# Substitutions in a minibinder against an Lrp/AsnC family transcriptional regulator

The surface that the binder covered on its target, an Lrp/AsnC family transcriptional regulator, comprised a helical patch, part of a strand region and an adjoining loop. The 65-residue minibinder faced it with two helices. All structures and binding outcomes described here were computed, not measured.

Target sequence: MDDLDQLIVRELSKNARTPFLHIAKKAKVSESTIRKRIAALEGQGIIRKYSLVVDHARLGFTNHVFMGVDALPERYLDVGKEFRKVPEIRHAWSSSGDHMFMLELLARDNDHLQDVSDRIRKIAGVTRICPAVVKEALKGEV

Starting binder sequence: SLSDIKLGLNLEELTELFMIVHREFERRLPRVGGGEAERLKRTYRDIRVIIVSNMYEAYRREQAQ

Backbone model:
Amino acid sequence: MDDLDQLIVRELSKNARTPFLHIAKKAKVSESTIRKRIAALEGQGIIRKYSLVVDHARLGFTNHVFMGVDALPERYLDVGKEFRKVPEIRHAWSSSGDHMFMLELLARDNDHLQDVSDRIRKIAGVTRICPAVVKEALKGEV
Amino acid sequence: SLSDIKLGLNLEELTELFMIVHREFERRLPRVGGGEAERLKRTYRDIRVIIVSNMYEAYRREQAQ
């Protein structure tokens, strides 16, 4: 990945709606060059998708939660697969640290969070969950 | 990087290794305190990174077949 590709990724990371012409002017190349480079970055899987950063609370999701999960080692891969079936889970990672997995999830309210937590806890092989509800975004957008 | 360490083990063998290491960690952790407990936690985390990294590689190989 060269300096032009890095510039493209930086500009689109700030605002994915940035006009290609704006990037082309910054890089002193043609707009068609930018289009070709973006298509290549997408084809290589460096750009995986375009998505929105939204105010989840205004959309009715008042509980933004990071959850540590531990599991029986013999169920490790299967537990990881089960997370894909839980629509409230936005992201799931195999992680280093105090927990075997780290989840990011959204819930509409405390009752919904309790329901999701119970479903995760009941996945065969899960031994512990440790939720941490986001209270304040101190840096970046949550 | 610990995730770059390769073990010449298949998925079944890696799972058994994970079970052994996890059981030993659970047995020892309540019996130690202070700095020894923290060192033990760090050692287990490092070993888990190695094992799990190798487990995902083995799993992907089996799925590709």
């Amino acid at each position: 990945m060269d300096d032009l590709d890095q510039l493209i990724v930086r500009e689109l990371s700030k605002n994915a709606r940035t006009p290609f012409l704006h990037i082309a002017k910054k890089a002193k190349v043609s707009e068609s060059t930018i289009r070709k480079r973006i298509a290549a970055l997408e084809g290589q899987g460096i750009i995986r998708k375009y998505s929105l950063v939204v105010d989840h609370a205004r959309l009715g999701f008042t509980n933004h939660v990071f959850m540590g999960v531990d599991a029986l080692p013999e169920r490790y891969l299967d537990v990881g697969k089960e997370f894909r079936k839980v629509p409230e889970i936005r992201h799931a990672w195999s992680s280093s640290g105090d927990h075997m997995f780290m989840l990011e999830l959204l819930a509409r309210d405390n009752d919904h969070l309790q329901d999701v937590s119970d479903r995760i806890r009941k996945i065969a092989g899960v031994t512990r969950i440790c939720p941490a509800v986001v209270k304040e975004a101190l840096k970046g957008e949550v | 990087s610990l995730s770059d360490i390769k073990l010449g083990l298949n998925l079944e063998e890696l799972t058994e290794l994970f079970m052994i290491v996890h059981r030993e960690f659970e047995r020892r952790l309540p019996r130690v305190g202070g700095g020894e407990a923290e060192r033990l936690k760090r050692t287990y985390r490092d070993i888990r990174v190695i094992i799990v990294s190798n487990m995902y590689e083995a799993y992907r190989r089996e799925q590709a077949q």

Each trial altered the binder and was compared with the parent sequence, the best design up to that point. Residues numbered 73 and above belong to the target, and the rest to the binder.

## Trial 1: Thr15 to Arg and Val49 to Pro

Thr15, in the first helix, lay against target Glu74, and Val49, in the second, against Ser96. The variant's predicted hold on the target was looser than the parent's. Arg15 only grazed Glu74 despite their opposite charges, while Pro49 still met Ser96. Proline may have strained the helix, but neither substitution was isolated.

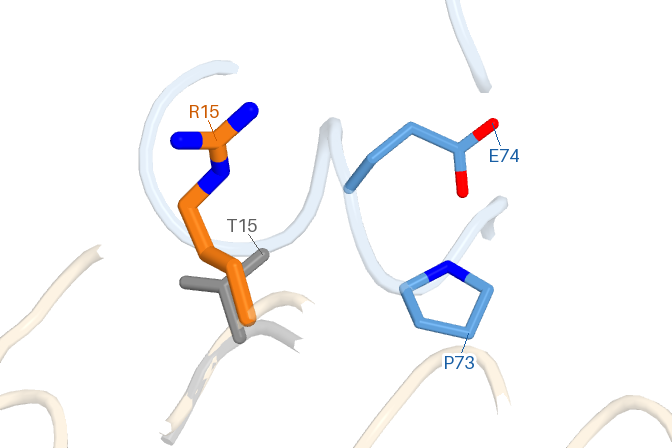
Thr15 to Arg near target Pro73 and Glu74, with the old side chain gray, the new one orange and target residues blue. The close-ups each come from a single predicted structure, whose polar contacts are dashed; the text goes by what most predictions agree on, which may be fewer bonds.

## Trial 2: Phe18 to Met, Arg48 to His and Tyr59 to Val

Phe18, in the first helix, contacted target Pro73, Tyr76 and Met100. In the second, Arg48 hydrogen-bonded to the backbone of Gly97 and His99 and touched Met100, while Tyr59 rested on Leu77 and hydrogen-bonded to Lys81. According to the model, these substitutions greatly decreased binding. The variant could not be placed reliably, perhaps because several supports had gone at once.

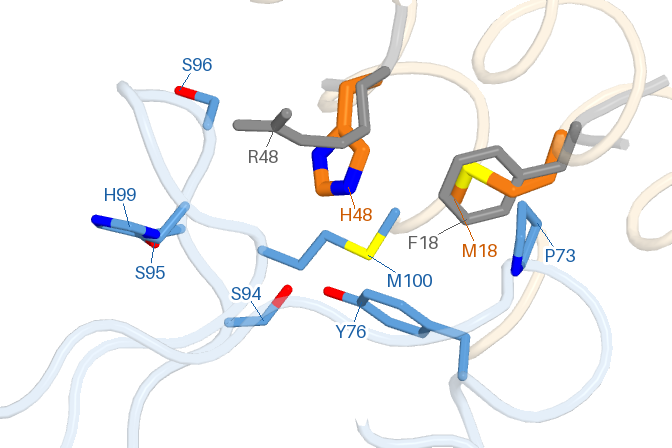
Arg48 to His and Phe18 to Met, with target residues including Pro73, Tyr76, His99 and Met100.

## Trial 3: Tyr44 to Thr and Met55 to Thr

In the second helix, Tyr44 brushed target Met100 and Met55 leaned on Leu77. Introduced into the parent sequence, the pair severely impaired predicted binding. No dependable complex emerged. Threonine is short and a poor helix former, so either reach or helix stability may have suffered.

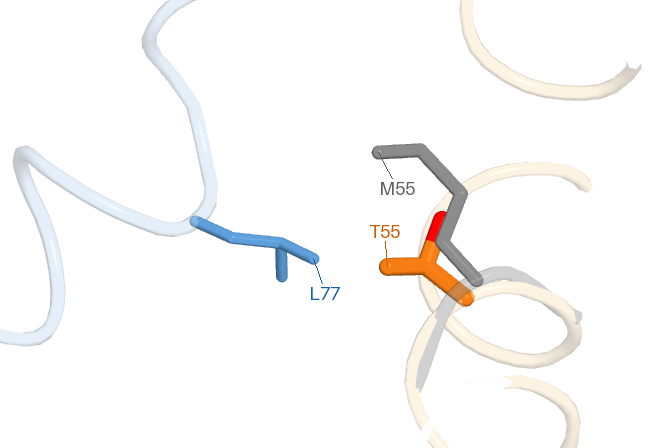
Met55 to Thr beside target Leu77, with the variant superimposed on the earlier design's pose.

## Trial 4: Met19 to Ser

Met19, in the first helix, lay against target Glu74. When serine took its place, predicted binding went up, and the variant became the parent sequence. Ser19 made only glancing contact with Pro73 and Glu74, which did not explain the gain.

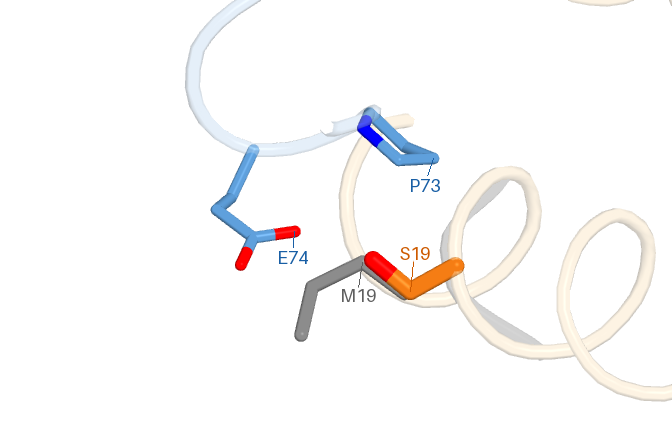
Met19 to Ser near target Pro73 and Glu74.

## Trial 5: Asp46 to Asn

Asp46, in the second helix, had no persistent contact with the target. Compared with the parent sequence, the variant had a looser modelled grip. Asn46 also stayed clear of the target, so the contacts offered no reason for the loss.

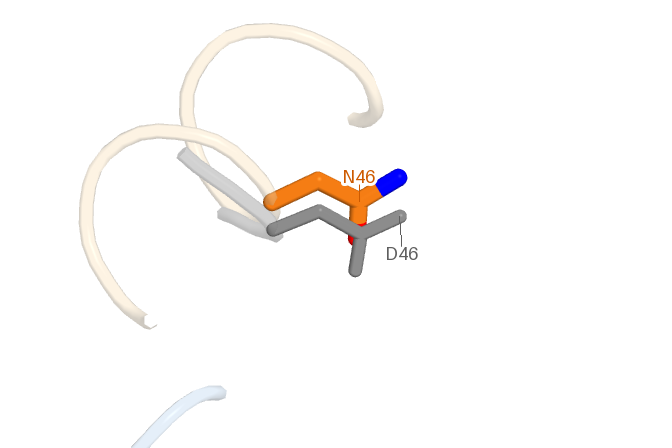
Asp46 to Asn, with no target residue near enough to be drawn.

## Trial 6: Leu11 to Gln, Thr15 to Pro and Phe18 to Tyr

Along the first helix, Leu11 touched target Leu77, Thr15 touched Glu74, and Phe18 met Pro73, Tyr76 and Met100. The model indicated a steep decrease in binding and left the variant's position uncertain. A helix-breaking proline and new polar groups at hydrophobic contacts were all plausible causes.

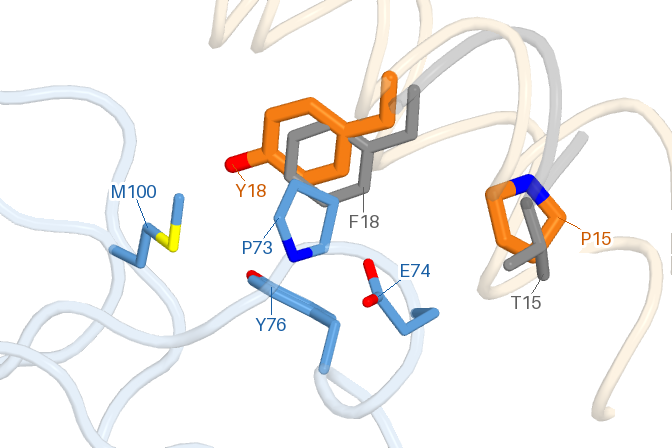
Phe18 to Tyr and Thr15 to Pro near target Pro73, Glu74, Tyr76 and Met100.

## Trial 7: Thr15 to Phe and Phe18 to Ile

Thr15 adjoined target Glu74, one turn from Phe18 and its contacts with Pro73, Tyr76 and Met100. Placed in the parent sequence, these substitutions badly impaired computed binding. No trustworthy arrangement was found. A ring may have crowded position 15, or isoleucine may have filled the space at 18 poorly.

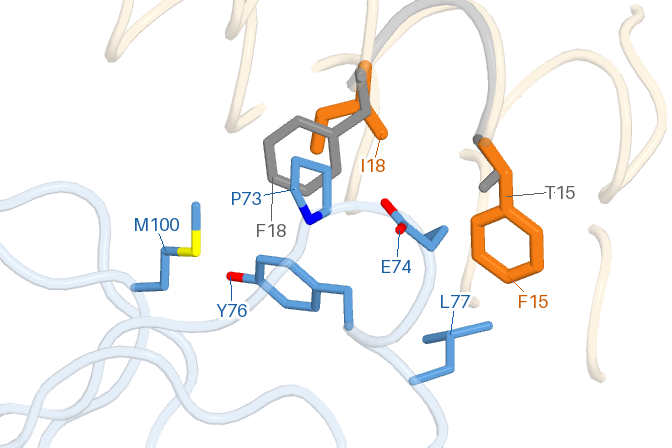
Phe18 to Ile and Thr15 to Phe near target Pro73, Glu74, Tyr76, Leu77 and Met100.

## Trial 8: Tyr56 to Thr and Tyr59 to Trp

In the second helix, Tyr56 covered target Tyr76 and Leu77, while Tyr59 engaged Leu77 and Lys81. With both replaced, predicted binding fell sharply. Thr56 lost steady contact with the target, and Trp59 kept its neighbors but not the hydrogen bond to Lys81. Uncovering the hydrophobic patch at position 56 was a likely contributor.

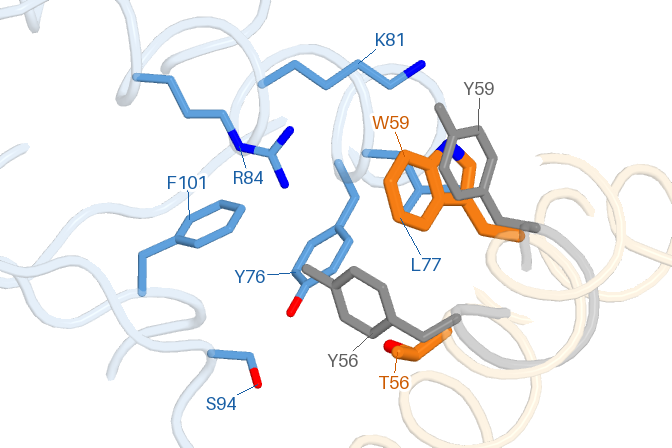
Tyr59 to Trp and Tyr56 to Thr, with target residues including Tyr76, Leu77 and Lys81.

## Trial 9: Ser19 to Met and Arg45 to Glu

Ser19 skimmed target Pro73 and Glu74. Arg45, in the second helix, touched Ser96 and Gly97 and formed a salt bridge with Asp98. The variant was predicted to hold the target less firmly than its parent. Met19 regained contact with Glu74, while Glu45 kept Gly97 but brought a negative charge close to Asp98. Repulsion there probably contributed, although it was not tested alone.

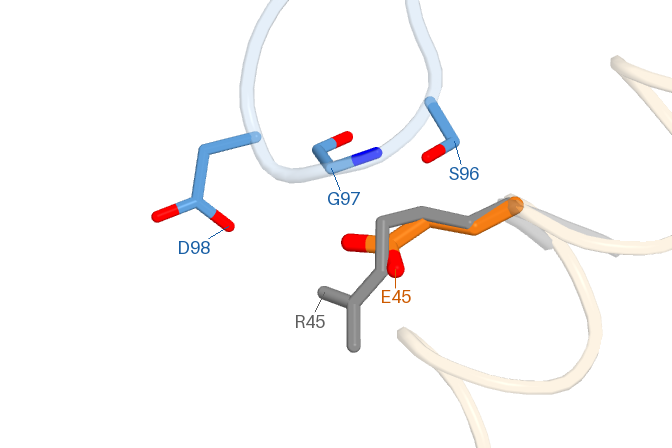
Arg45 to Glu beside target Ser96, Gly97 and Asp98.

## Trial 10: Thr15 to Ile and Tyr59 to Asp

Thr15 contacted target Glu74, and Tyr59 contacted Leu77 and hydrogen-bonded to Lys81. In the model, the substitutions increased binding, and both were carried forward. Ile15 stayed against Glu74, Asp59 touched Leu77 without bridging to Lys81, and binder Met55 gained contact with Tyr76. Closer hydrophobic packing may have outweighed the lost hydrogen bond, but neither substitution could be credited alone.

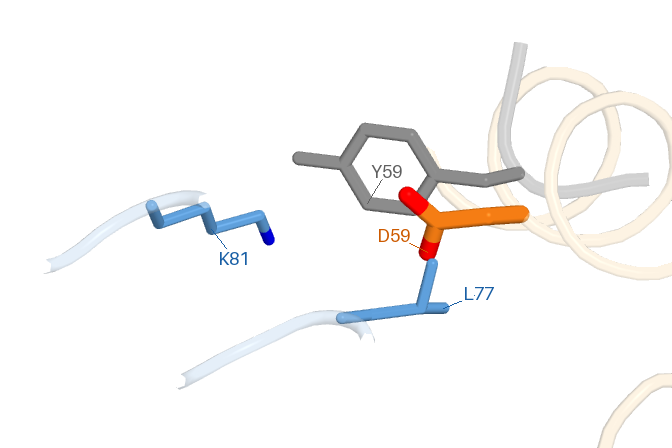
Tyr59 to Asp near target Leu77 and Lys81.

## Trial 11: Ile15 to Phe, Phe18 to Met and Ser19 to Ala

Ile15 lay on target Glu74, Phe18 met Pro73, Tyr76 and Met100, and Ser19 grazed Pro73 and Glu74. Swapped into the parent sequence, the set greatly weakened predicted binding. The model could not settle on a placement. As in trial 7, a ring had been added at position 15 and removed from 18, and either could have spoiled the fit.

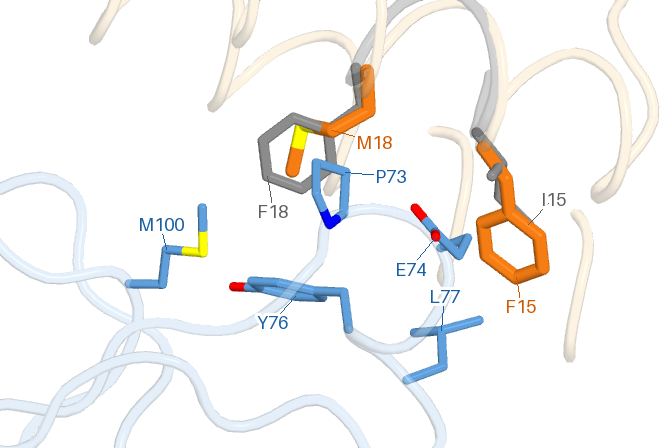
Phe18 to Met and Ile15 to Phe near target Pro73, Glu74, Tyr76, Leu77 and Met100.

## Trial 12: Phe18 to Leu

Phe18 spanned target Pro73, Tyr76 and Met100. With leucine there, computed binding dropped steeply. Leu18 retained Pro73 and Tyr76 but missed Met100, and binder Met55 lost Tyr76. Hydrophobicity alone was apparently insufficient, and the size and shape of the phenyl ring seemed to matter.

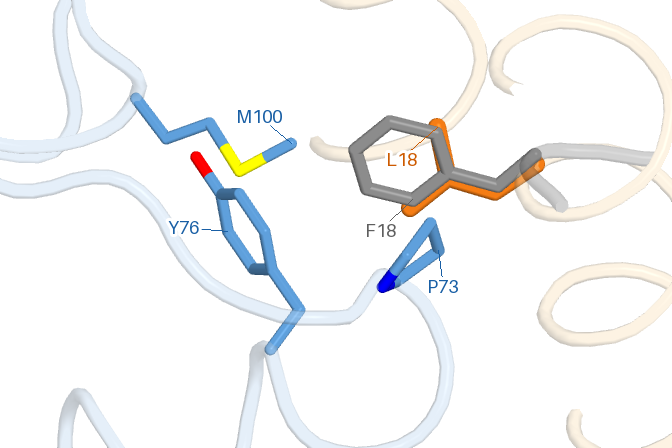
Phe18 to Leu among target Pro73, Tyr76 and Met100.

## Trial 13: Arg48 to His

In this parent sequence, Arg48 hydrogen-bonded to the target backbone at Ser95, Gly97 and His99 and rested against Met100. The variant's modelled hold was far looser. His48 merely brushed Tyr76, Ser95, Ser96 and Met100, and binder Val49 lost Ser96. Histidine probably lacked the reach and hydrogen-bond donors needed to secure the loop.

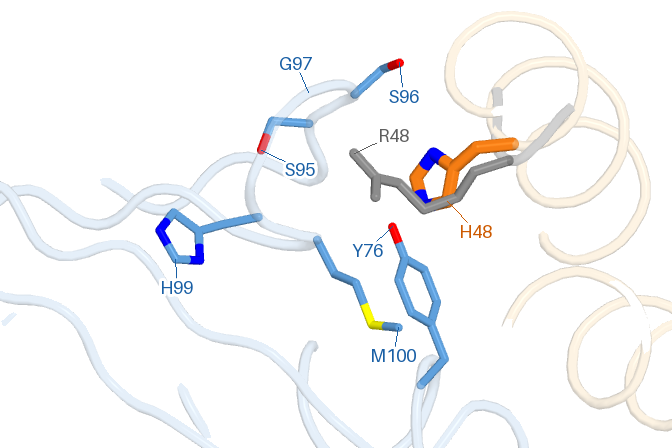
Arg48 to His, with target residues including Ser95, Gly97, His99 and Met100.

## Trial 14: Tyr56 to Phe

Tyr56 sat against target Tyr76 and Leu77. According to the model, phenylalanine left binding essentially unaffected, and the parent sequence was retained. Phe56 preserved these contacts and also met Ser94, suggesting that the hydroxyl was dispensable.

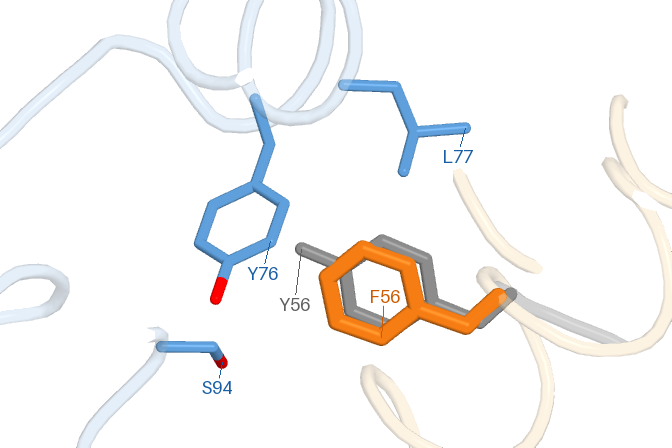
Tyr56 to Phe beside target Tyr76, Leu77 and Ser94.

## Trial 15: Asp46 to Asn

Asp46 still had no lasting contact with the target. Introduced into the current parent, asparagine did not appreciably alter predicted binding and was not kept. Asn46 again made no steady contact, leaving the difference from trial 5 unexplained.

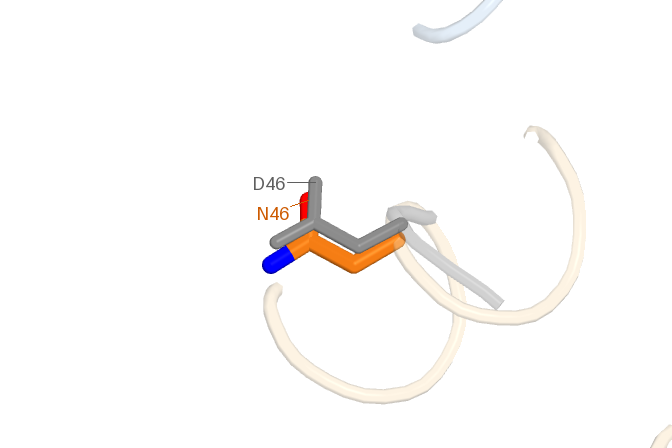
Asp46 to Asn, with no target residue within drawing range.

## Trial 16: Ser19 to Met, Asp46 to Asn and Tyr56 to Phe

Ser19 lightly touched target Pro73 and Glu74, Asp46 had no stable target partner, and Tyr56 covered Tyr76 and Leu77. When all three were replaced, predicted binding went up, and the variant was adopted. Met19 lay against Glu74, Phe56 added Ser94, and Asn46 remained off the interface. The latter two substitutions had been neutral singly, yet serine had outperformed methionine in trial 4, so the gain probably depended on the surrounding sequence.

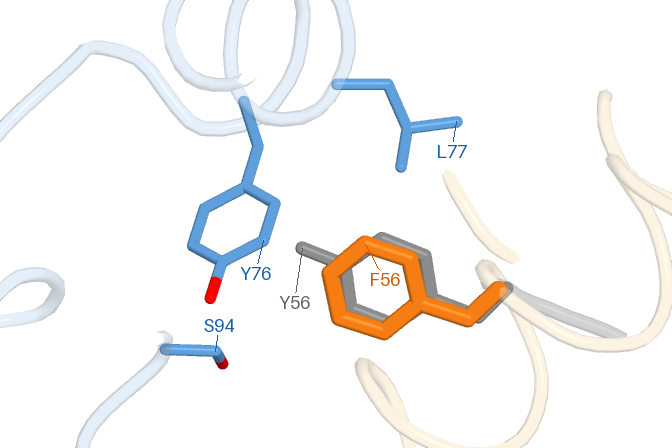
Tyr56 to Phe with target Tyr76, Leu77 and Ser94.

## The resulting design and the target's preferences

The trial 16 variant was the best overall, with a confidently modelled interface and far better predicted binding than the starting design. It carried Thr15 to Ile, Asp46 to Asn, Tyr56 to Phe and Tyr59 to Asp, with Met19 restored.

Final binder sequence: SLSDIKLGLNLEELIELFMIVHREFERRLPRVGGGEAERLKRTYRNIRVIIVSNMFEADRREQAQ

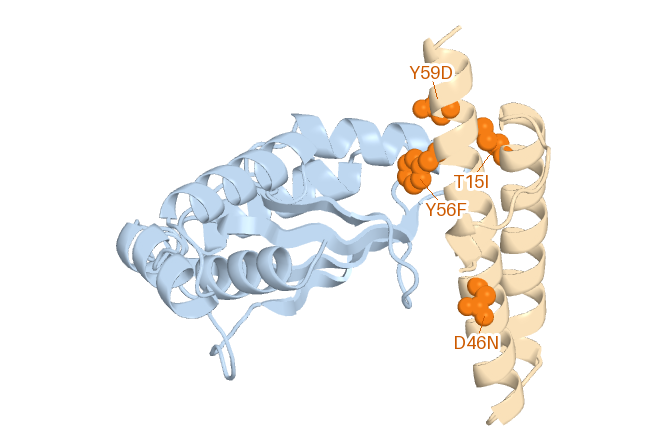
The final complex, with the target pale blue, the binder pale orange and side chains that differ from the start as orange spheres.

The predictions most clearly favored phenylalanine at binder position 18, spanning target Pro73, Tyr76 and Met100, and arginine at 48, bonding to the loop backbone. Less directly, they supported an aromatic ring at 56 over Tyr76 and Leu77, a positive charge at 45 facing Asp98, and methionine at 55. Leu11, His22, Val49 and Val52 completed this largely hydrophobic interface but were never varied alone. Isoleucine at 15 and aspartate at 59 were favored as a pair, while preferences at 19 and 46 varied with context.

The predictions argued against smaller side chains at 18 and 48. From combined substitutions only, they also discouraged proline within the helices, phenylalanine at 15, threonine at 55 or 56, and a negative charge beside target Asp98.